Editing a nanobody against a bacterial sulfurtransferase

The target is a sulfurtransferase from a Magnetococcales bacterium, possibly one domain of it: MNAVTAQELKSLINQSGVVLLDVREDEEVQKRPFEGVNLIHIPMQQVPANLKLLEDYKQIVVACVVGGRSAHVCEFLNTQGFDNVSNLIGGITAWEEQ
The binder is a nanobody, a single antibody domain of 122 residues, and its starting sequence is: QVQLVESGGGLVQAGGSLRLSCAASGRTFSNYIAGWFRQAPGKERDIVAAIRSDGGRTYYADSVKGRFTISRDNAKNTVYLQMNSLKPEDTAVYYCNALPSPDSNQRASVSWGQGTQVTVSS

Predicted structure:
């Protein structure tokens, strides 16, 4: 499973076709949004329904609070044929510490 | 952010046809990948069809191939689902959804609307 640090994500996120996928629940996102970055938000349980909409991204970095749920999502996406997914190490918590 | 409203559902006999519409407000669909989804009682929400922002590539679930057609009219900010040869198992609430195209630098959140009910009687 591929992984990136928050510092690496800062370098990647403005490249064409790269997306940050936030898989936290709506309430969590409202309380603690990712700042300074454009992203798509799909709660973890809704990711399976949205697979076909995700196929055209060149690279997907998946994030949650600290990296646990997003690691699960990366594994799931790998089983569905996505080889372009990475887990954000430390999630929003690591992102905020930069 | 694009706001989406589904319409066109109804009651129809098996073998019949319906055309669903997904109308967008705000930004145009030209920067979004769009899809139609359905949820029957007691089941999970599943994708039915998807269409790229340029209208060139489509996807269909196996259960609807040859019967359903997804299309888009970017001038009207609308995505359509033409449903032919309807079966009772197509009964569900139908939803549309969209994500930004890969080349757009846009923030978006997936949220589901109320959907439009399709009921196919035997």
């Amino acid at each position: 499973m591929n992984a990136v640090t928050a510092q690496e994500l800062k370098s990647l996120i403005n490249q064409s076709g790269v997306v940050l996928l936030d898989v936290r629940e709506d309430e969590e996102v409202q309380k603690r949004p990712f700042e300074g970055v454009n992203l798509i938000h799909i709660p973890m349980q809704q990711v399976p329904a949205n697979l076909k909409l995700l196929e055209d991204y060149k690279q997907i970095v998946v994030a949650c609070v600290v990296g646990g749920r997003s690691a699960h999502v990366c594994e799931f996406l790998n089983t569905q044929g996505f080889d372009n997914v990475s887990n954000l190490i430390g999630g929003i918590t690591a992102w905020e510490e930069q | 952010q694009v706001q989406l409203v589904e319409s066109g559902g109804g009651l129809v006999q098996a073998g019949g046809s319906l055309r669903l519409s997904c109308a967008a407000s705000g930004r145009t669909f030209s920067n979004y990948i769009a899809g139609w989804f359905r949820q029957a009682p007691g089941k999970e929400r599943d994708i039915v069809a998807a269409i790229r922002s340029d209208g060139g590539r489509t996807y269909y679930a196996d259960s609807v191939k040859g019967r359903f057609t997804i299309s888009r009219d970017n001038a009207k900010n609308t995505v359509y689902l033409q449903m032919n040869s309807l079966k009772p198992e197509d009964t569900a609430v139908y939803y549309c959804n969209a994500l930004p195209s890969p080349d757009s630098n846009q923030r978006a959140s997936v949220s589901w609307g109320q959907g439009t009910q399709v009921t196919v009687s035997s």

Residues are numbered sequentially along each chain as shown, not by an antibody numbering scheme. Sulfurtransferases are enzymes that move sulfur from one molecule to another. The structures and the binding effects described here were all computed by models; none was measured.

The site on the target combined a strand, Leu39 to Ile42, with helical residues between Gln46 and Leu54 and nearby loops that included Ser16, Phe34, Val37, Asn38, Asp56 and Tyr57. In the starting model, the binder's third loop (CDR3) covered most of it. Ala108 and Val110 of the binder paired backbone to backbone with the target strand, while Leu99 sat among the target's Ile40, Ile42, Leu53 and Leu54. The first two loops, CDR1 and CDR2, reached the target's Lys52, Leu53 and Asp56. Each variant below was built on the best design so far, called the template.

The first variant carried Gly35→Leu, in CDR1, and was a much poorer predicted binder than the template, which stayed as it was. Gly35 had only grazed the target's Leu53, and the model could not place Leu35 with confidence. Glycine has no side chain, so the likeliest problem was the bulk of leucine in a tight spot.

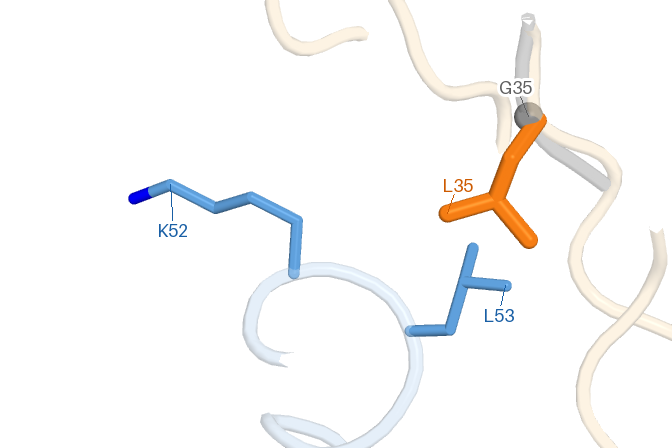
Gly35→Leu laid onto the earlier design's pose, with the old side chain in gray, the new one in orange and the target's Lys52 and Leu53 in blue. Throughout, dashed lines are the polar contacts of just the one model drawn; the discussion ignores those that don't recur across predictions.

Next came Ser101→Pro, in CDR3. This variant was a poorer predicted binder, and the edit was not kept. Ser101 had made only slight contact with the target's Tyr57, and the position of Pro101 was uncertain. So little contact was at stake that the interface does not explain the result.

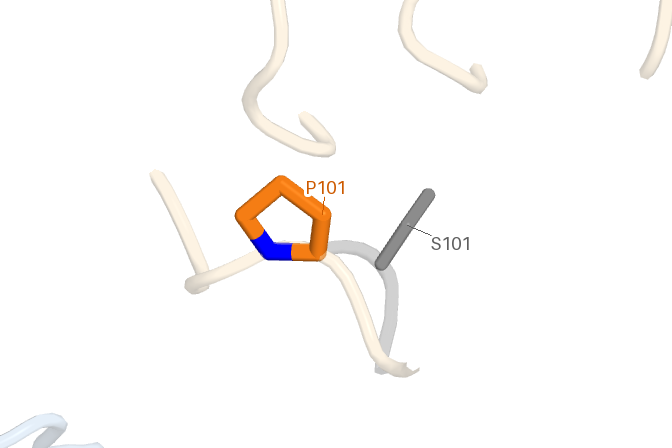
Close-up of Ser101→Pro, with no target residue near enough to be drawn.

Ile33→Thr, in CDR1, gave a variant about level with the template in predicted binding, so the template was retained. Ile33 had packed against the target's Leu53 and Asp56; Thr33 kept Leu53 but lost Asp56. Threonine is smaller and more polar, yet it still offers a methyl group to Leu53, which may be why little changed.

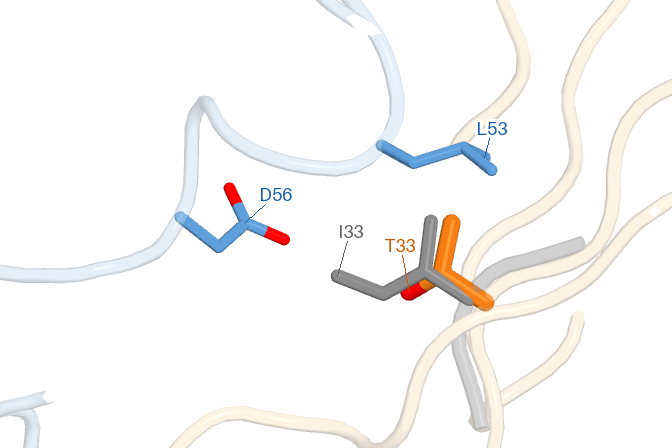
Close-up of Ile33→Thr, with the target's Leu53 and Asp56.

With Tyr59→Met, in CDR2, the variant was a poorer predicted binder and the template did not change. Tyr59 had lain against the target's Lys52, whereas Met59 had no clearly predicted position. Methionine is nonpolar but not aromatic, and it probably made a weaker partner for the positively charged lysine.

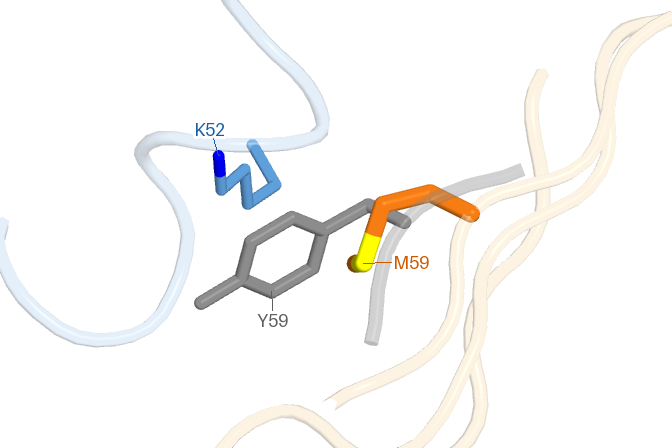
Close-up of Tyr59→Met, with the target's Lys52.

The variant with Asn97→Gln, in CDR3, was predicted to bind about as well as the template, and the edit was not carried forward. Asn97 had hydrogen-bonded to the target's Asn50. Gln97 gave that up and packed on Leu53 instead. Elsewhere, the binder's Arg52 gained a salt bridge with the target's Glu55, while Leu99 lost its contacts with Ile42 and Leu54, and Asn105 lost a backbone hydrogen bond to Asn38. These gains and losses may roughly have cancelled.

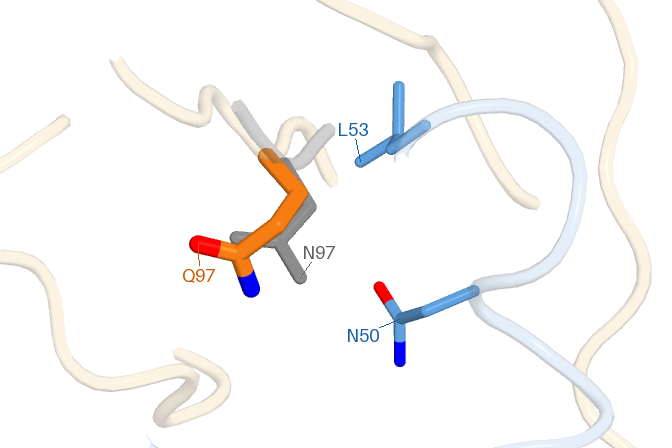
Close-up of Asn97→Gln, with the target's Asn50 and Leu53.

Tyr59→Trp returned to the CDR2 position beside Lys52. The variant was a better predicted binder, and Trp59 became part of the template. Both tyrosine and tryptophan packed on the target's Lys52, so the partner stayed the same. Tryptophan's larger aromatic surface probably suited the lysine's positive charge better, in line with the loss seen with methionine.

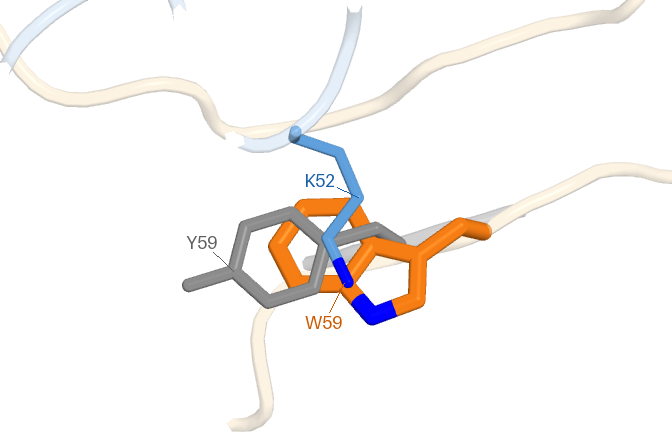
Close-up of Tyr59→Trp, with the target's Lys52.

Arg57→Asp, also in CDR2, produced a much poorer predicted binder, and the template kept Arg57. The arginine had only skimmed the target's Asp56, and Asp57 could not be placed reliably. The edit put a negative charge near another negative charge, so repulsion is a reasonable explanation.

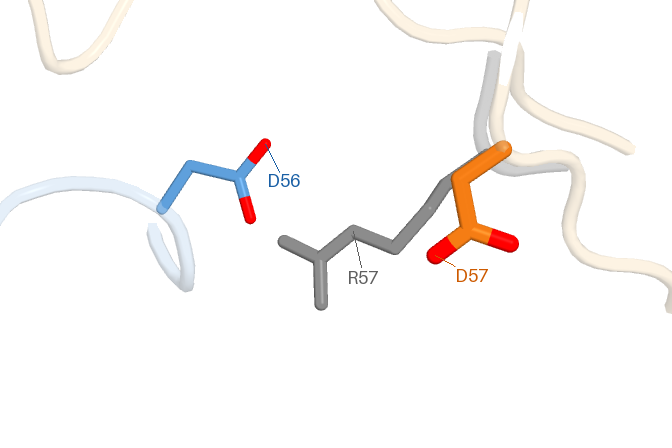
Arg57→Asp laid onto the earlier design's pose, with the target's Asp56.

In CDR3, Pro100→Asn made the variant a much poorer predicted binder, so proline stayed. Pro100 had packed on the target's Ile40, and its backbone had hydrogen-bonded to Tyr57. Neither contact could be confidently modelled with Asn100. A polar side chain was probably a bad match for the greasy surface of Ile40.

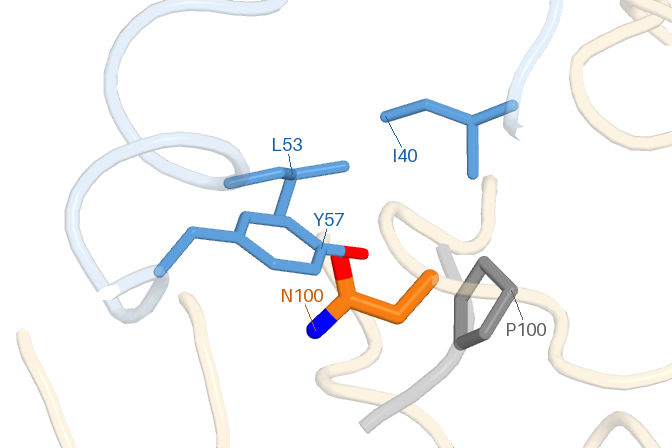
Pro100→Asn laid onto the earlier design's pose, with the target's Ile40, Leu53 and Tyr57.

Two CDR3 edits were then made together, Leu99→Ala + Arg107→Asn. The variant was a much poorer predicted binder, and neither edit was kept. Leu99 had filled a space lined by the target's Ile40, Ile42, Leu53 and Leu54. Arg107 had used its side chain to hydrogen-bond to the backbone of Phe34 and Val37, while also packing on Asn38 and Leu39. Both replacements are shorter and may have lost reach, but this variant cannot show which edit did the damage.

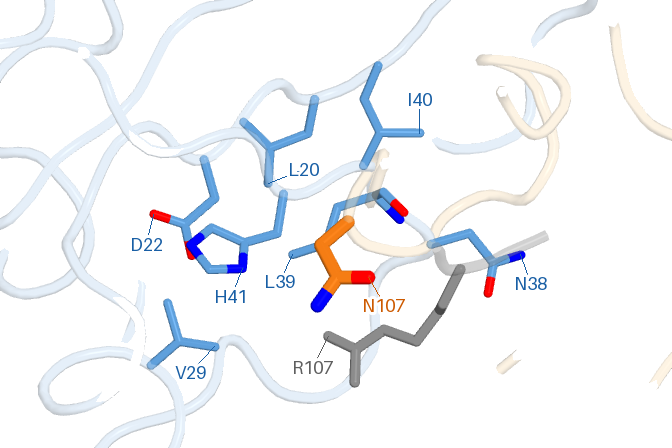
Arg107→Asn laid onto the earlier design's pose, with target residues including Asn38, Leu39, Ile40 and His41.

Pro102→Arg, again in CDR3, yielded a much poorer predicted binder, and the template was unchanged. Pro102 had packed on the target's Asp56 and Tyr57 and paired through its backbone with Gly17; Arg102 had no dependable position. An arginine might have been expected to welcome Asp56, so charge does not account for the result. The larger side chain may simply not have fitted.

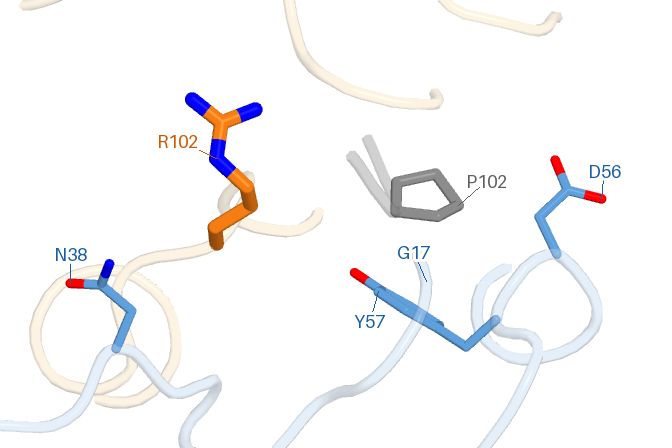
Pro102→Arg laid onto the earlier design's pose, with the target's Gly17, Asn38, Asp56 and Tyr57.

Asn97→Ser tested a second replacement at the position facing Asn50. It made a much poorer predicted binder, and Asn97 remained. The hydrogen bond to the target's Asn50 was no longer reliably predicted. Serine is shorter and lacks the amide group that asparagine and glutamine share, which may explain why glutamine was tolerated and serine was not.

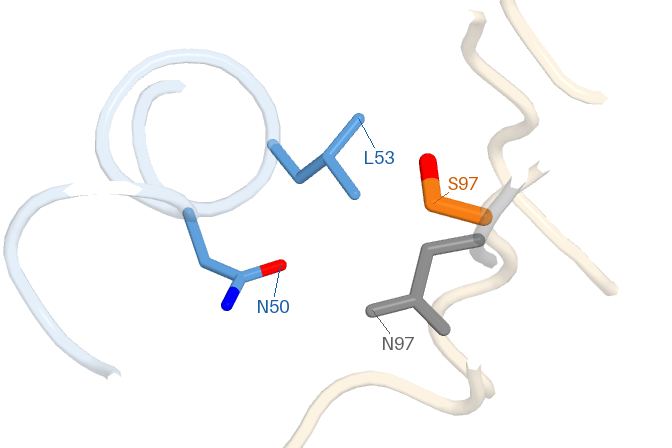
Asn97→Ser laid onto the earlier design's pose, with the target's Asn50 and Leu53.

Leu99→Ser changed Leu99 alone, and the variant was a much poorer predicted binder. The template kept its leucine. The side chain that had packed on the target's Ile40, Ile42, Leu53 and Leu54 was replaced by one the model could not settle. Serine is small and polar, so it probably could not fill this nonpolar space. Losing Leu99 was therefore enough for a large predicted drop without any change at Arg107.

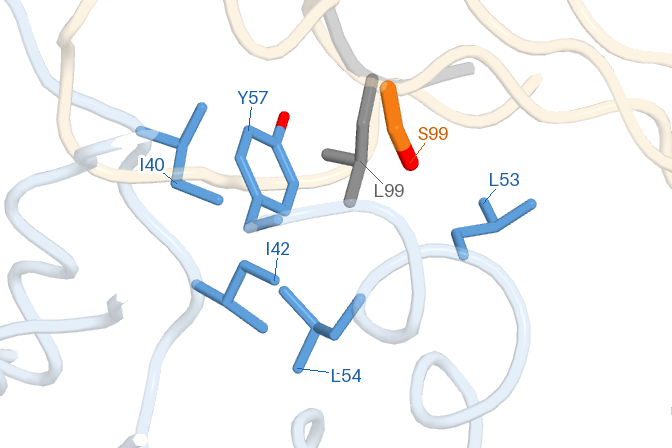
Leu99→Ser laid onto the earlier design's pose, with the target's Ile40, Ile42, Leu53, Leu54 and Tyr57.

Gly35→Ser put a much smaller side chain than leucine at the CDR1 glycine. Even so, the variant was a much poorer predicted binder, and Gly35 was retained. The slight contact with the target's Leu53 gave way to an uncertain placement. Since both serine and leucine were costly, the position probably has little room for any side chain.

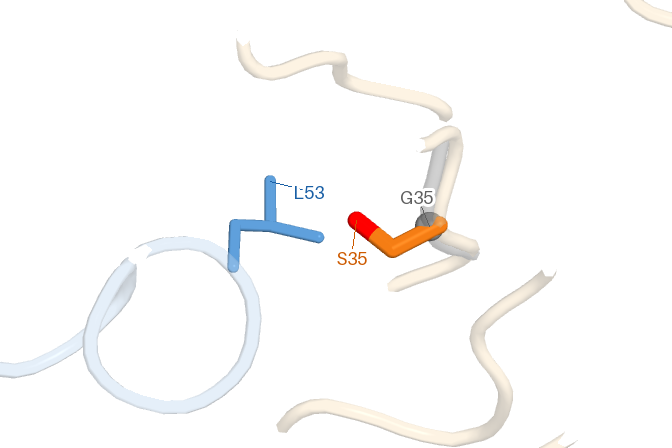
Gly35→Ser laid onto the earlier design's pose, with the target's Leu53.

Arg57→Tyr was a second edit at this CDR2 position, and it too made a poorer predicted binder, though the drop was smaller than with aspartate. The template held on to Arg57. Its light contact with the target's Asp56 was exchanged for an equally light one with Lys52. Tyrosine is neutral, so it would lose the arginine's attraction to Asp56 without adding the repulsion expected from aspartate.

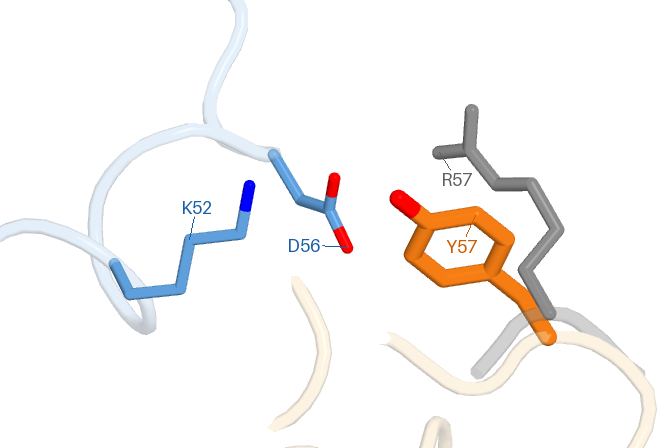
Close-up of Arg57→Tyr, with the target's Lys52 and Asp56.

Arg52→Ser + Leu99→Thr paired a CDR2 edit with a CDR3 edit. The variant was a much poorer predicted binder, and both original residues stayed. Arg52 had formed a salt bridge with the target's Asp56, and Leu99 had held its nonpolar contacts with Ile40, Ile42, Leu53 and Leu54. The edits removed a charge and shortened a nonpolar side chain, either of which could hurt. The earlier serine result makes position 99 a plausible contributor, but the share due to Arg52 is unknown.

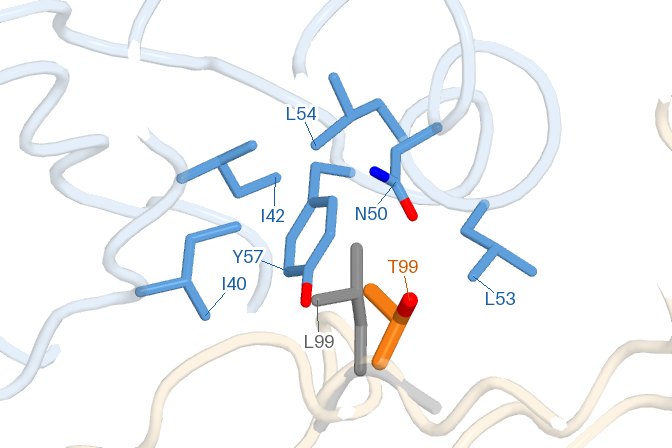
Leu99→Thr laid onto the earlier design's pose, with the target's Ile40, Ile42, Asn50, Leu53, Leu54 and Tyr57.

Ala108→Ile, in CDR3, gave a much poorer predicted binder, and alanine was kept. Ala108 had paired backbone to backbone with the target's Leu39 and His41, pairing that was not confidently predicted for Ile108. The added bulk may have been hard to accommodate so close to the target strand.

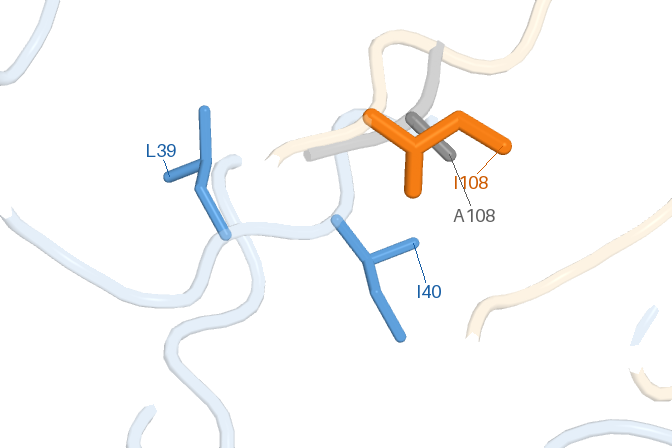
Close-up of Ala108→Ile, with the target's Leu39 and Ile40.

Ile33→Lys revisited the CDR1 position where threonine had made little difference. The variant was a better predicted binder, and Lys33 joined Trp59 in the template. Ile33 had packed on the target's Leu53. The lysine side chain instead hydrogen-bonded to the backbone of Leu53 and Glu55 and packed on Tyr57. Its positive charge also probably suited a patch containing the acidic Glu55 and Asp56, something neither isoleucine nor threonine could offer.

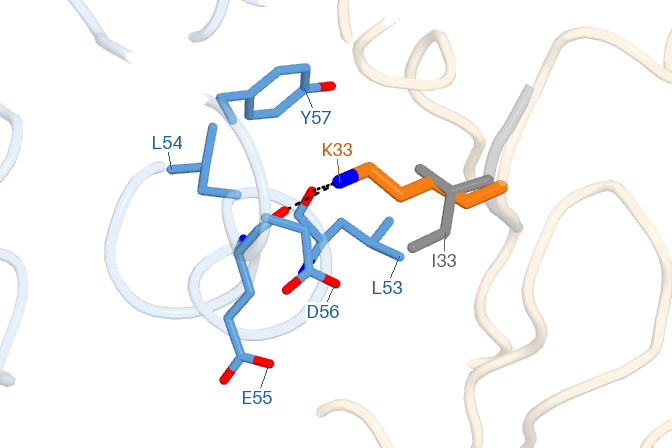
Close-up of Ile33→Lys, with the target's Leu53, Leu54, Glu55, Asp56 and Tyr57.

Asn105→Gly, in CDR3, left predicted binding about the same, and the edit was not adopted. Asn105 had hydrogen-bonded to the target's Asn38, and Gly105 only brushed against it. Losing the side chain cost little overall, which suggests that this polar contact contributed little to the prediction.

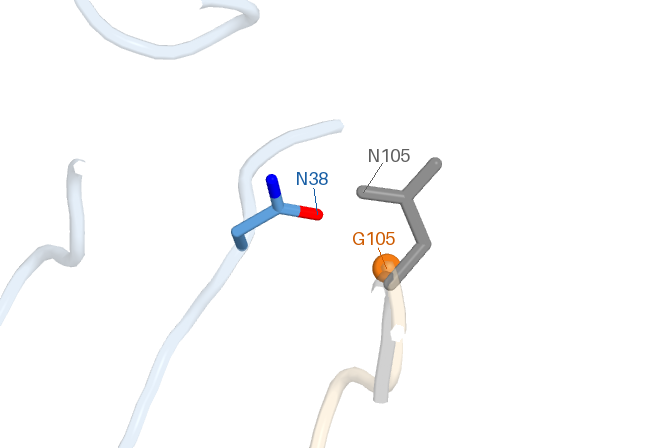
Close-up of Asn105→Gly, with the target's Asn38.

Ala34→Ile + Asn105→Gly combined a CDR1 edit with the glycine just described. Together they made a better predicted binder, and both entered the template. Ile34 touched the target's Leu53 as lightly as Ala34 had, and Gly105 again lost the hydrogen bond to Asn38. Nearby, the binder's Asp103 gained packing on Ser16 and a hydrogen bond to the backbone of Gly17, while Pro102 lost its backbone pairing with Gly17. Because Asn105→Gly alone had changed little, Ala34→Ile may have mattered, but it was never tried by itself. The direct contacts of the two edited residues do not explain the gain.

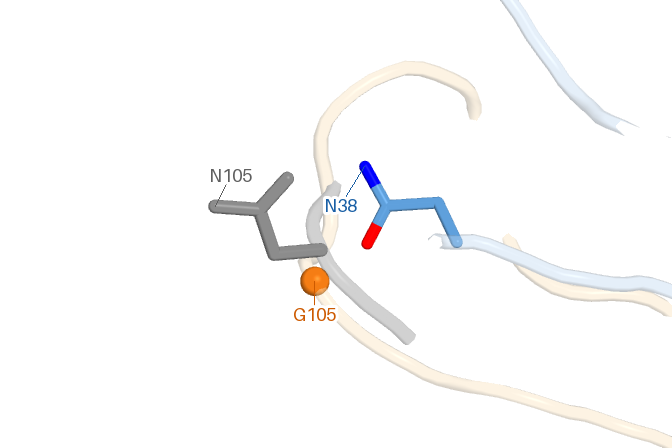
Close-up of Asn105→Gly from the paired variant, with the target's Asn38.

This last template was the best design overall. It carried Ile33→Lys, Ala34→Ile, Tyr59→Trp and Asn105→Gly, and was a much better predicted binder than the starting nanobody: QVQLVESGGGLVQAGGSLRLSCAASGRTFSNYKIGWFRQAPGKERDIVAAIRSDGGRTWYADSVKGRFTISRDNAKNTVYLQMNSLKPEDTAVYYCNALPSPDSGQRASVSWGQGTQVTVSS

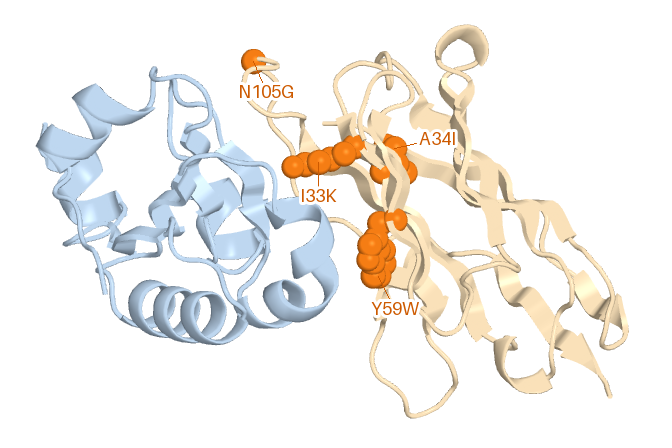
The whole final complex, with the target in pale blue, the binder in pale orange and the side chains that differ from the start shown as orange spheres.

The final interface was modelled with moderate confidence. In it, the binder's Lys33 formed a salt bridge with the target's Asp56 and hydrogen bonds to Tyr57 and the backbone of Leu53, while Trp59 still lay against Lys52.

Taken together, the predictions favor a binder whose CDR3 lies along the target strand from Leu39 to Ile42. Position 99 wants a large nonpolar side chain facing Ile40 and Leu53; serine alone was costly there, and alanine and threonine fared badly in paired variants. Proline is favored at 100, against Ile40, and at 102, beside Asp56 and Tyr57. Alanine is favored at 108, where isoleucine was poorly tolerated next to the strand. At 97, an amide side chain is the safer choice: asparagine and glutamine scored alike, and serine did much worse.

Around the target's helix and its acidic loop, charge and aromaticity matter more. The predictions favor lysine at 33, near Glu55 and Asp56, and a broad aromatic side chain at 59, against Lys52, with tryptophan ahead of tyrosine and methionine behind both. Arginine is preferred at 57, where a negative charge was especially harmful. Glycine should stay at 35, since both a small and a large side chain were costly.

Some positions remain open. Arg52 and Arg107 make sensible contacts, but each was changed only alongside Leu99, so their own importance is untested. Position 105 tolerates glycine, and isoleucine at 34 is promising only in combination with it. What the predictions advise against is polar or shortened side chains in the nonpolar pocket around Leu99, added bulk at tight positions, and negative charge facing Asp56.